Interviewer: A tryptophan on a helix marks this site on a DUF4248 domain-containing protein from Bacteroidaceae. The binder is an antibody Fv.

Target: MINGQKEQAEQEFRLRTYKKNELAMMYFPDVSKAAASRNFRRWIRNCPPMMKELDAMGYDKNRQYLLKAEVAVIVKHLGEPF

Starting binder: VH: EVQLVESGGGLVQPGGSLRLSCAASGFTISSHFMSWVRQAPGKGLEWVSVIETDGSTYYADSVKGRFTISRHNSKNTLYLQMNSLRAEDTAVYYCARLRFTKEVWGQGTTVTVSS VL: DIVMTQSPSFLSASVGDRVTITCRASQGIANRLAWYQQKPGKAPKLLIYAASIVKSGVPSRFSGSGSGTEFTLTISSLQPEDFATYYCQQQYFLKRLTFGQGTKLEIK

Predicted starting complex, target first:
Amino acid sequence: MINGQKEQAEQEFRLRTYKKNELAMMYFPDVSKAAASRNFRRWIRNCPPMMKELDAMGYDKNRQYLLKAEVAVIVKHLGEPF
Amino acid sequence: EVQLVESGGGLVQPGGSLRLSCAASGFTISSHFMSWVRQAPGKGLEWVSVIETDGSTYYADSVKGRFTISRHNSKNTLYLQMNSLRAEDTAVYYCARLRFTKEVWGQGTTVTVSS
Amino acid sequence: DIVMTQSPSFLSASVGDRVTITCRASQGIANRLAWYQQKPGKAPKLLIYAASIVKSGVPSRFSGSGSGTEFTLTISSLQPEDFATYYCQQQYFLKRLTFGQGTKLEIK
């Protein structure tokens, strides 16, 4: 069966607010949500230039979402997740 | 179907120039970091250059000042301008989207620099 | 640049063997390391990312471990299709995605 609607295998990444675990799953799609969140947090924590920029804009490690400006910093240092 | 196709390789004398092209389909190259990676005969992979989504470019020390990465967004095509070519630039050149889980490689185009 | 050094450069093994390839980074890269497989005349294929996450579609006999500066690729029971060259790549500094020099795995 062929349908005319696109089966979007390729998504464009949109710069917006994300829940931390939502963005983590985008970077680490082959593992559980918990493992993705741990890897994502580890990748942020272990990149001092990124942490410096995030801290300067008021990043809160305990907040469950990332603001658009924080996502922009993360994508700058890690690249787009897809 | 996501695909990268390189072209423009060939035989060139030392000191010469060559421009490689990489046509992309199935995704928009300006939305990704795009790289050139080369492999000399019988040797390993060597990262050559990257162009970032904002247009910033970076180069391996071995090619800095001689090679220029660029893109034409409406043609969805990546380029590598190679000047002042040397024998050690002889390699298969791959165009690549080196994303964590969704890497895409072309099949490569061969550049031979020889007298 | 972050220099990636693989060991060994060449490995001879038999079908069914367990093999281990190591990769050392010149500075800490956390777990931001990828392993690629390349067969002659083909572009590289991603096997493992984030040091230990096996990409979908890759056989379960492939595993990765390590963090910081020391990393290991293990193939638990070699198959005929596994004879290839293997590369590590650091993904810590994305602006200069350097590779190890490669490990050629040949049939004994």
């Amino acid at each position: 069966m062929i349908n005319g609607q696109k089966e979007q295998a390729e998504q464009e990444f949109r710069l917006r607010t994300y829940k931390k675990n939502e963005l983590a799953m985008m970077y680490f799609p082959d593992v559980s949500k918990a493992a993705a969140s741990r890897n994502f947090r580890r990748w942020i924590r272990n990149c001092p230039p990124m942490m410096k920029e995030l801290d300067a804009m008021g990043y809160d490690k305990n907040r469950q979402y990332l603001l658009k400006a924080e996502v922009a910093v993360i994508v700058k240092h890690l690249g787009e997740p897809f | 179907e996501v695909q990268l196709v390189e072209s423009g390789g060939g035989l060139v004398q030392p000191g010469g120039s060559l421009r490689l092209s990489c046509a992309a389909s199935g995704f928009t190259i300006s939305s990704h970091f795009m790289s050139w990676v080369r492999q000399a005969p019988g040797k390993g992979l060597e990262w050559v250059s990257v162009i970032e989504t904002d247009g910033s470019t970076y180069y391996a020390d071995s090619v800095k000042g001689r090679f220029t990465i660029s893109r034409h967004n409406s043609k969805n095509t990546l380029y590598l301008q190679m000047n002042s070519l040397r024998a050690e630039d002889t390699a298969v050149y791959y165009c690549a989207r080196l994303r964590f889980t969704k890497e895409v490689w072309g099949q490569g185009t061969t550049v031979t620099v020889s007298s | 640049d972050i220099v990636m050094t693989q060991s060994p450069s060449f490995l001879s093994a038999s079908v069914g063997d367990r093999v281990t390839i190591t990769c050392r980074a010149s500075q800490g890269i956390a777990n931001r390391l990828a392993w690629y497989q390349q067969k002659p005349g083909k572009a590289p294929k991603l096997l493992i990312y984030a040091a230990s996450i096996v990409k979908s579609g890759v056989p379960s006999r492939f595993s990765g471990s390590g963090s910081g500066t020391e990393f290991t690729l293990t193939i638990s029971s070699l198959q005929p299709e596994d004879f290839a060259t293997y590369y590590c790549q650091q993904q810590y500094f994305l602006k200069r995605l350097t590779f190890g020099q490669g490990t050629k795995l040949e049939i004994k």

How should I read the outcomes?

Designer: Every structure and binding effect is a computed prediction, not a measurement. H: and L: mark the binder's heavy and light chains, each numbered sequentially. Unprefixed residues are the target's.

Interviewer: H:Phe100, in CDR-H3, rests against Tyr27, Trp43 and Leu78. Does H:F100L damage binding?

Designer: It doesn't; predicted binding is stable. Leucine keeps only Trp43, but new contacts from H:His32 to Glu80 and H:Phe33 to His77 may compensate. The starting design remains the current lead.

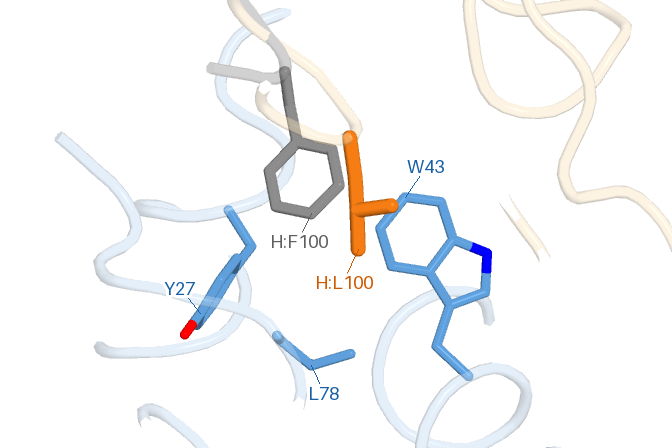
H:F100L beside Tyr27, Trp43 and Leu78, with the old side chain gray, the new one orange and target residues blue. These views use one predicted model apiece and draw its polar contacts as dashes; the text goes by what most predictions agree on, which may be fewer bonds.

Interviewer: H:His32, in CDR-H1, grazes Phe82, and L:Lys55, in CDR-L2, grazes Asp30. After H:H32V with L:K55I, is binding more or less avid?

Designer: Less avid, the prediction suggests. No reliable pose emerges, so contacts can't explain why.

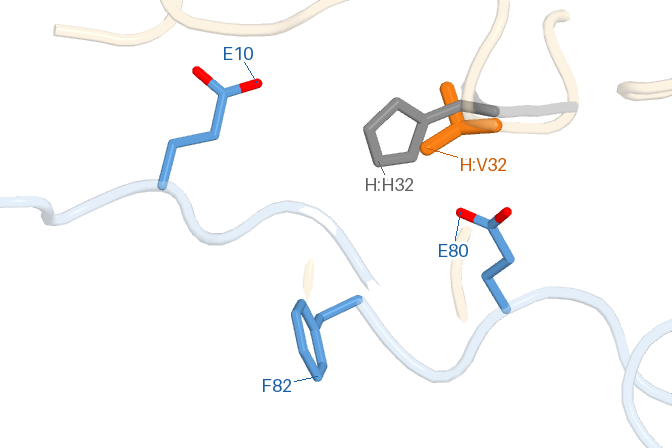
H:H32V laid onto the earlier design's pose, beside Glu10, Glu80 and Phe82.

Interviewer: L:Tyr92, in CDR-L3, brushes Asn46. Briefly, L:Y92P and binding?

Designer: Improves it, as modelled, giving a new lead. Proline has no lasting target contact, but neighbouring L:Phe93 now meets Cys47. Proline restricts the backbone, which may position the loop better.

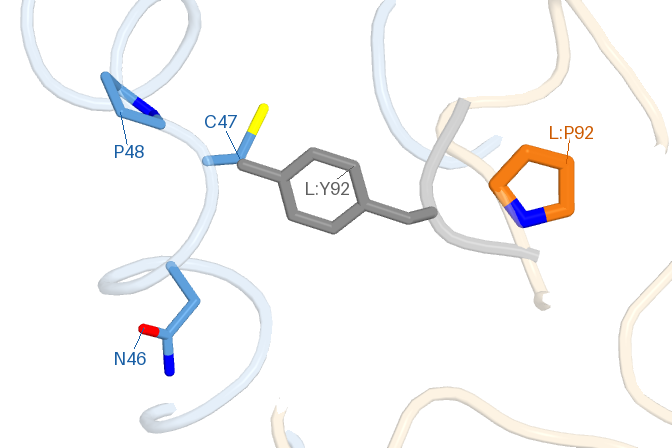
L:Y92P beside Asn46, Cys47 and Pro48.

Interviewer: In CDR-L1, L:Asn31 hydrogen-bonds to Asn39 and Trp43 and leans on Arg42. L:Arg32 lies against Trp43 and bonds to Asn46's backbone. What's the outcome of L:N31V with L:R32K?

Designer: A predicted reduction. Lysine preserves arginine's contacts, while valine touches Arg42 and Trp43 without hydrogen bonds. Those missing bonds are a plausible cause, though the mutations come together and other contacts shift, with L:Phe93 leaving Cys47.

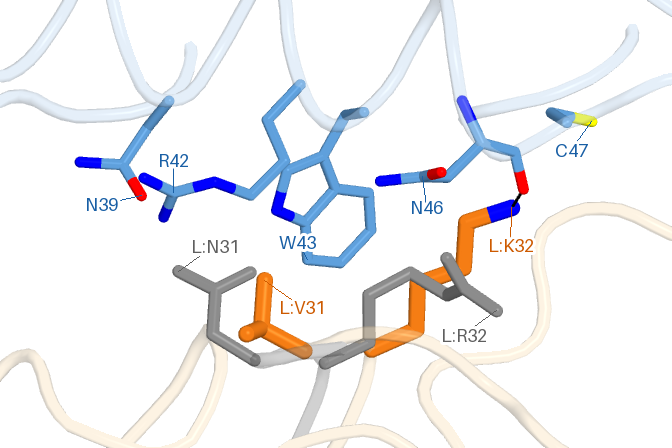
L:N31V and L:R32K beside Asn39, Arg42, Trp43, Asn46 and Cys47.

Interviewer: Framework residue L:Tyr49 sits against Phe28 and Asp30, hydrogen-bonding to Asp30's side chain and backbone. H:Phe100 still meets Tyr27, Trp43 and Leu78. Could H:F100R with L:Y49L weaken the interaction?

Designer: Yes, it is predicted to weaken it greatly, leaving no dependable pose. Putting charge into a hydrophobic patch and removing tyrosine's hydrogen bonds could both contribute.

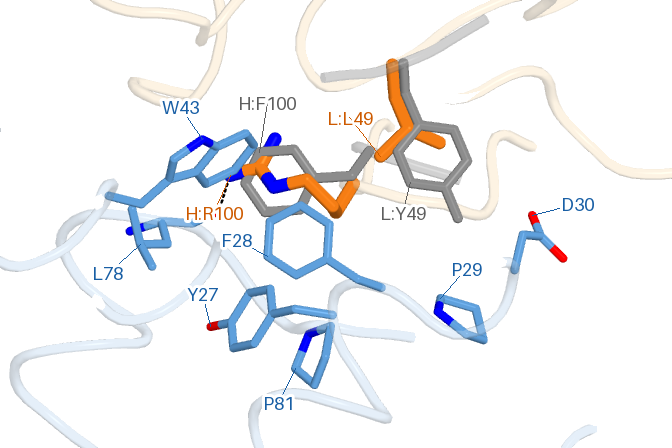
H:F100R and L:Y49L beside Tyr27, Phe28, Asp30, Trp43 and Leu78.

Interviewer: Does L:Y49F alone, at that same Phe28 and Asp30 contact, damage binding?

Designer: It does; predicted binding suffers badly. Phenylalanine only skims Tyr27 and Phe28, and L:Ile53 loses Asp30. Only a hydroxyl is removed, so its hydrogen bonds probably hold this region in place.

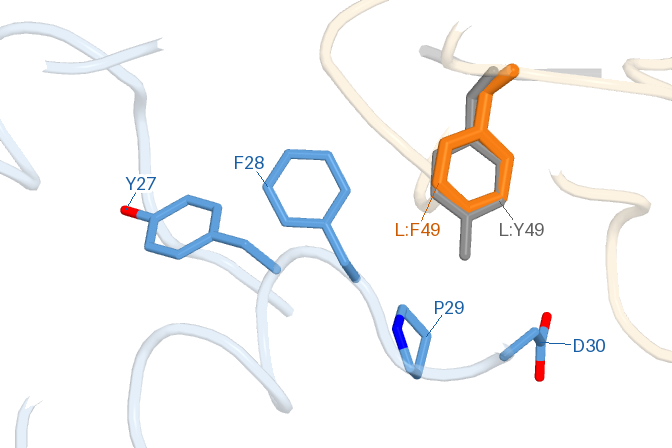
L:Y49F beside Tyr27, Phe28, Pro29 and Asp30.

Interviewer: H:Thr28, in CDR-H1, just reaches Glu12. After H:T28Q, is binding tighter or looser?

Designer: Apparently neither; computed binding looks unchanged, and the current lead stands. Glutamine stays equally peripheral, while Glu10 trades a backbone bond with H:Gly26 for a salt bridge with H:Arg99.

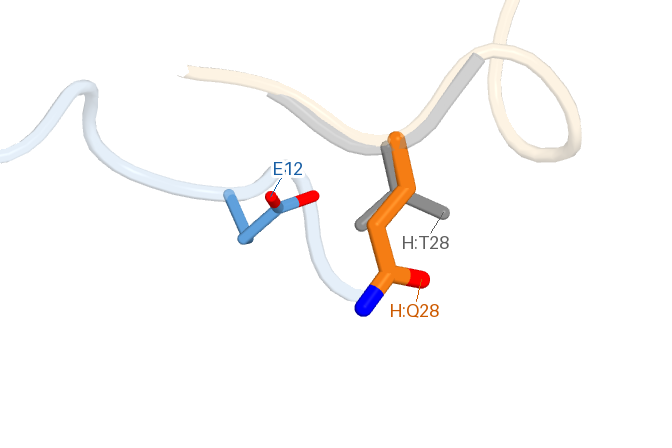
H:T28Q beside Glu12.

Interviewer: H:Lys102, in CDR-H3, rests on Phe82, and L:Arg32 contacts Trp43 and Asn46's backbone. Briefly, H:K102R with L:R32F?

Designer: That improves predicted binding, and both join the current lead. Arginine keeps Phe82. Phenylalanine gives up the backbone bond and lies against Trp43 and Asn46. An aromatic ring may suit the tryptophan better, but this step isolates neither mutation.

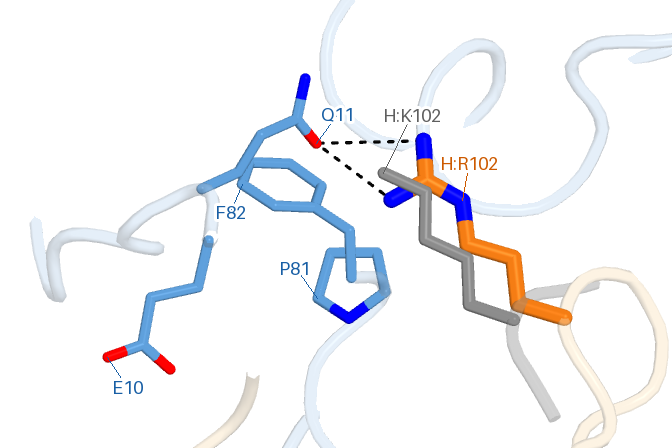
H:K102R beside Glu10, Gln11, Pro81 and Phe82.

Interviewer: L:Ser56, in CDR-L2, bonds to Asp30 through its own backbone. What's the outcome of L:S56Y?

Designer: No meaningful shift is predicted, so serine stays. Tyrosine adds contact with Gln5 and keeps the bond, presumably because a backbone bond doesn't need serine's side chain.

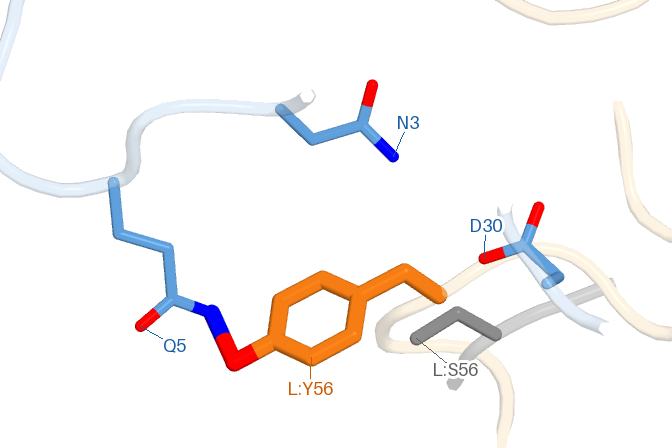
L:S56Y beside Asn3, Gln5 and Asp30.

Interviewer: H:His32 lightly touches Glu80 and Phe82, as L:Lys55 does Asp30. Could H:H32Y with L:K55N weaken the interaction?

Designer: Yes, weakening is expected. Tyrosine settles against Phe82 and bonds to its backbone, and asparagine still grazes Asp30, but L:Ser56 loses its Asp30 bond. That loss, or removing positive charge near the aspartate, may outweigh the gain.

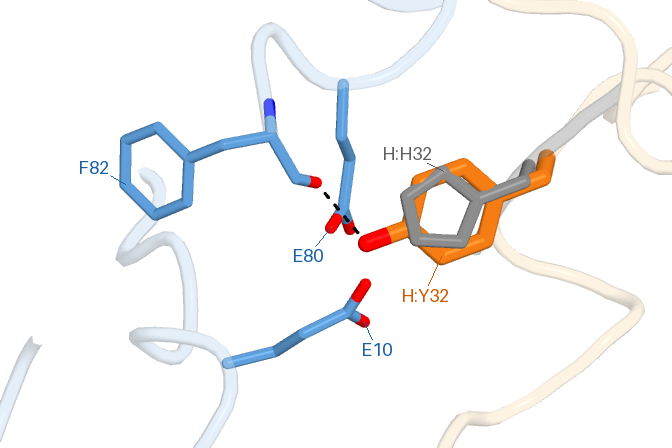
H:H32Y beside Glu10, Glu80 and Phe82.

Interviewer: L:Asn31 still engages Asn39, Arg42 and Trp43. Does L:N31G damage binding?

Designer: It does; modelled binding suffers. Glycine hardly reaches Trp43, and L:Ser67 loses its bond to Arg42. Together with the valine result, this suggests the position needs asparagine's hydrogen-bonding amide.

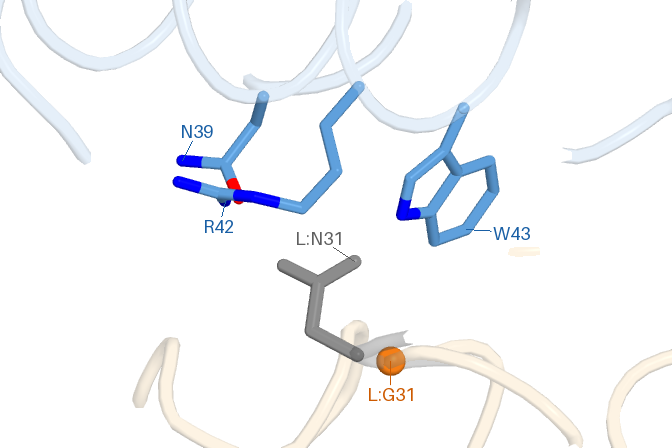
L:N31G beside Asn39, Arg42 and Trp43.

Interviewer: H:His32 skims Glu80 and Phe82, while L:Tyr49 holds Phe28 and Asp30. After H:H32L with L:Y49L, is binding more or less avid?

Designer: Less avid, by prediction. H:Leu32 brushes Glu80, L:Leu49 keeps only Phe28, and L:Ile53 loses Asp30. The missing hydroxyl again looks relevant, though contacts don't explain why the drop is smaller than with phenylalanine.

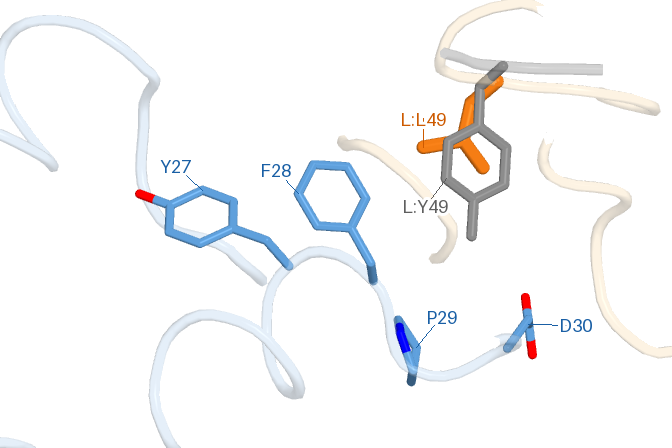
L:Y49L beside Tyr27, Phe28, Pro29 and Asp30.

Interviewer: H:Phe27, in CDR-H1, grazes Glu10, and L:Ile53, in CDR-L2, lies against Asp30 and Val31. Briefly, H:F27R with L:I53R?

Designer: That severely impairs predicted binding. H:Arg27 gains a salt bridge and backbone bond to Glu10 and touches Glu12. But L:Arg53 keeps only Val31, L:Tyr49 loses its bond to Asp30's backbone, L:Ser56 loses Asp30, and H:Arg102 leaves Phe82. Disruption around Asp30 may dominate, though either mutation could contribute.

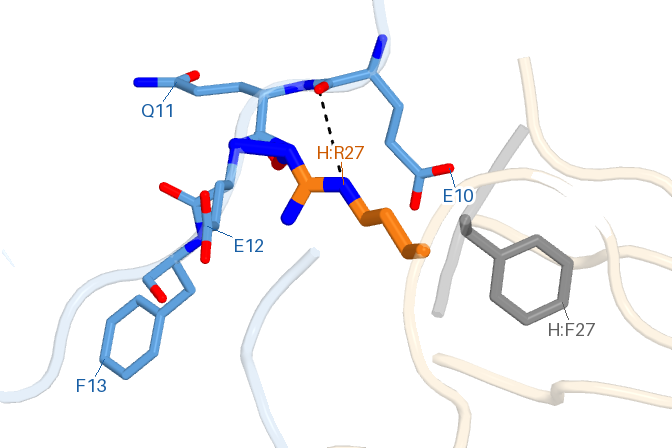
H:F27R beside Glu10, Gln11, Glu12 and Phe13.

Interviewer: With H:Phe27 near Glu10 and H:Arg102 on Phe82, what's the outcome of H:F27R with H:R102I?

Designer: A computed reduction. H:Arg27 forms a salt bridge with Glu10 and bonds to the Gln11 and Phe82 backbones, but isoleucine finds no stable contact. Links from H:Arg99 to Glu80, H:Thr101 to Pro29 and L:Ser67 to Arg42 also go, perhaps costing more than the new bonds repay.

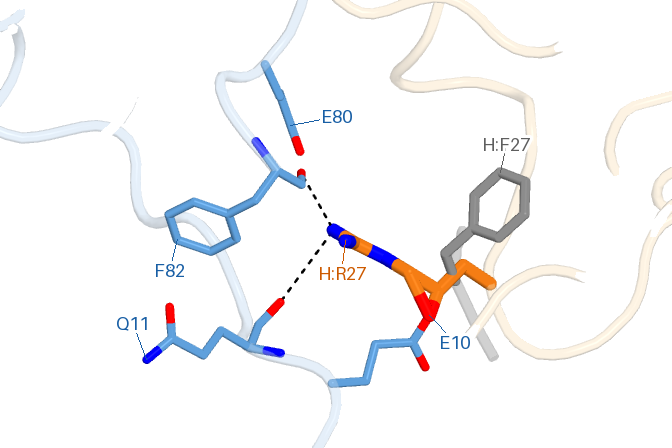
H:F27R beside Glu10, Gln11, Glu80 and Phe82.

Interviewer: H:Arg99, in CDR-H3, leans on Glu80 and bonds to its backbone, and H:Arg102 meets Phe82. Could H:R99Y with H:R102L weaken the interaction?

Designer: Yes, a large loss is predicted, with no trustworthy pose. Removing two positive charges near Glu10 and Glu80 is one possible reason.

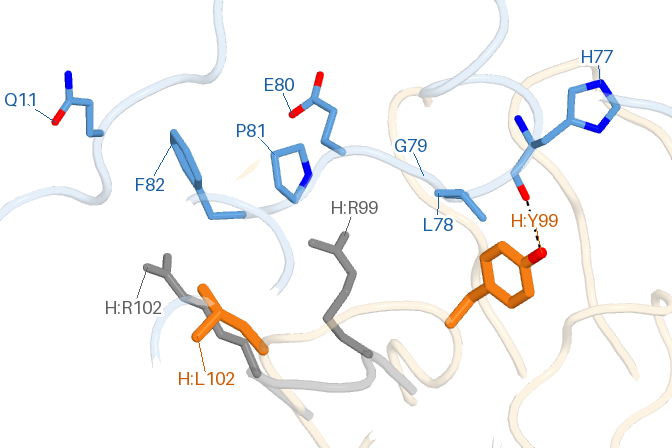
H:R99Y and H:R102L beside Leu78, Gly79, Glu80, Pro81 and Phe82.

Interviewer: H:Asp54, in CDR-H2, brushes Lys76, and H:Arg99 holds Glu80. Does H:D54G with H:R99N damage binding?

Designer: It doesn't; predicted binding is stable, and the current lead stays. Glycine makes no persistent contact, and asparagine only skims Leu78, Gly79 and Glu80, so this arginine seems dispensable.

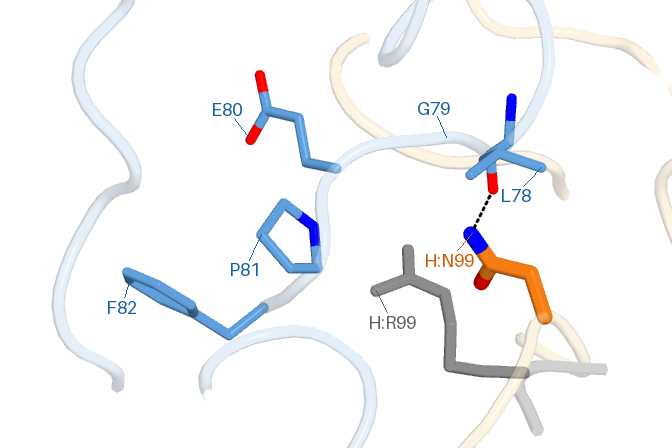
H:R99N beside Leu78, Gly79 and Glu80.

Interviewer: L:Phe93, in CDR-L3, rests on Cys47, with H:Arg99 on Glu80. After H:R99N with L:F93N, is binding tighter or looser?

Designer: Apparently neither, as modelled, so neither mutation is kept. H:Asn99 retains the Glu80 backbone bond, while L:Asn93 lets go of Cys47. Closer contact between H:His32 and Phe82 may offset that.

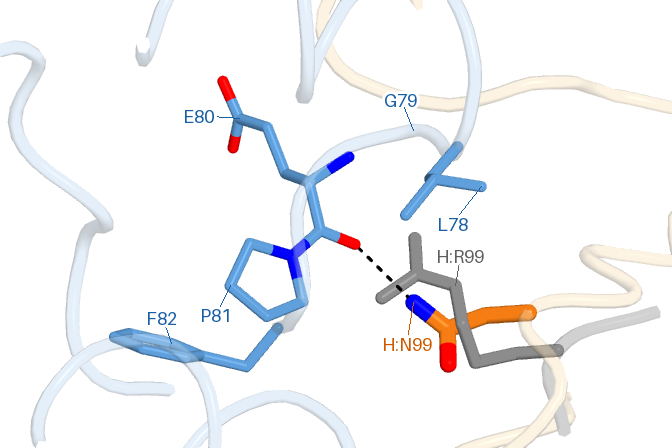
H:R99N beside Glu80, Pro81 and Phe82.

Interviewer: L:Ala30, in CDR-L1, touches Asn46, and L:Phe93 touches Cys47. Briefly, L:A30V with L:F93Y?

Designer: That improves predicted binding, and both are kept. Valine reaches Arg42 as well as Asn46. Tyrosine lies against Cys47 and Pro48 and hydrogen-bonds to Asn46's backbone. Each modest enlargement extends an existing contact, so either could supply the gain.

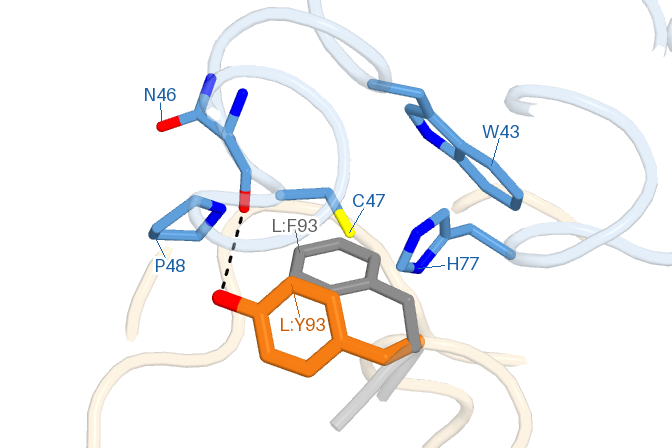
L:F93Y beside Trp43, Asn46, Cys47 and Pro48.

Interviewer: Which design comes out best overall?

Designer: The one carrying H:K102R, L:A30V, L:R32F, L:Y92P and L:F93Y. It is predicted to bind far better than the start, with moderate confidence in the interface.

Final binder: VH: EVQLVESGGGLVQPGGSLRLSCAASGFTISSHFMSWVRQAPGKGLEWVSVIETDGSTYYADSVKGRFTISRHNSKNTLYLQMNSLRAEDTAVYYCARLRFTREVWGQGTTVTVSS VL: DIVMTQSPSFLSASVGDRVTITCRASQGIVNFLAWYQQKPGKAPKLLIYAASIVKSGVPSRFSGSGSGTEFTLTISSLQPEDFATYYCQQQPYLKRLTFGQGTKLEIK

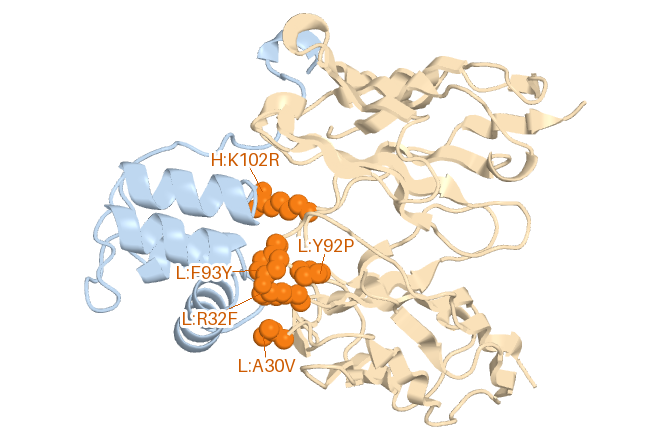
The whole final complex, target pale blue and binder pale orange, with side chains that differ from the start as orange spheres.

Interviewer: What does this target want from a binder?

Designer: The predictions most clearly favor two polar anchors: L:Tyr49, with its hydroxyl at Asp30, and L:Asn31, with its amide at Asn39 and Trp43. Around Trp43 they favor hydrophobic side chains, with L:Phe32 and either phenylalanine or leucine at H:100. L:Pro92 appears to help through loop shape.

Paired steps give less direct support to L:Val30 and L:Tyr93 around Asn46, L:Ile53 at Asp30, and H:Arg102, which in the final design touches Phe82 and forms a salt bridge with Glu10. H:28, H:99 and L:56 tolerate some change.

The predictions argue against stripping either anchor's polar group or loosening the contacts around Asp30, even in exchange for new bonds elsewhere.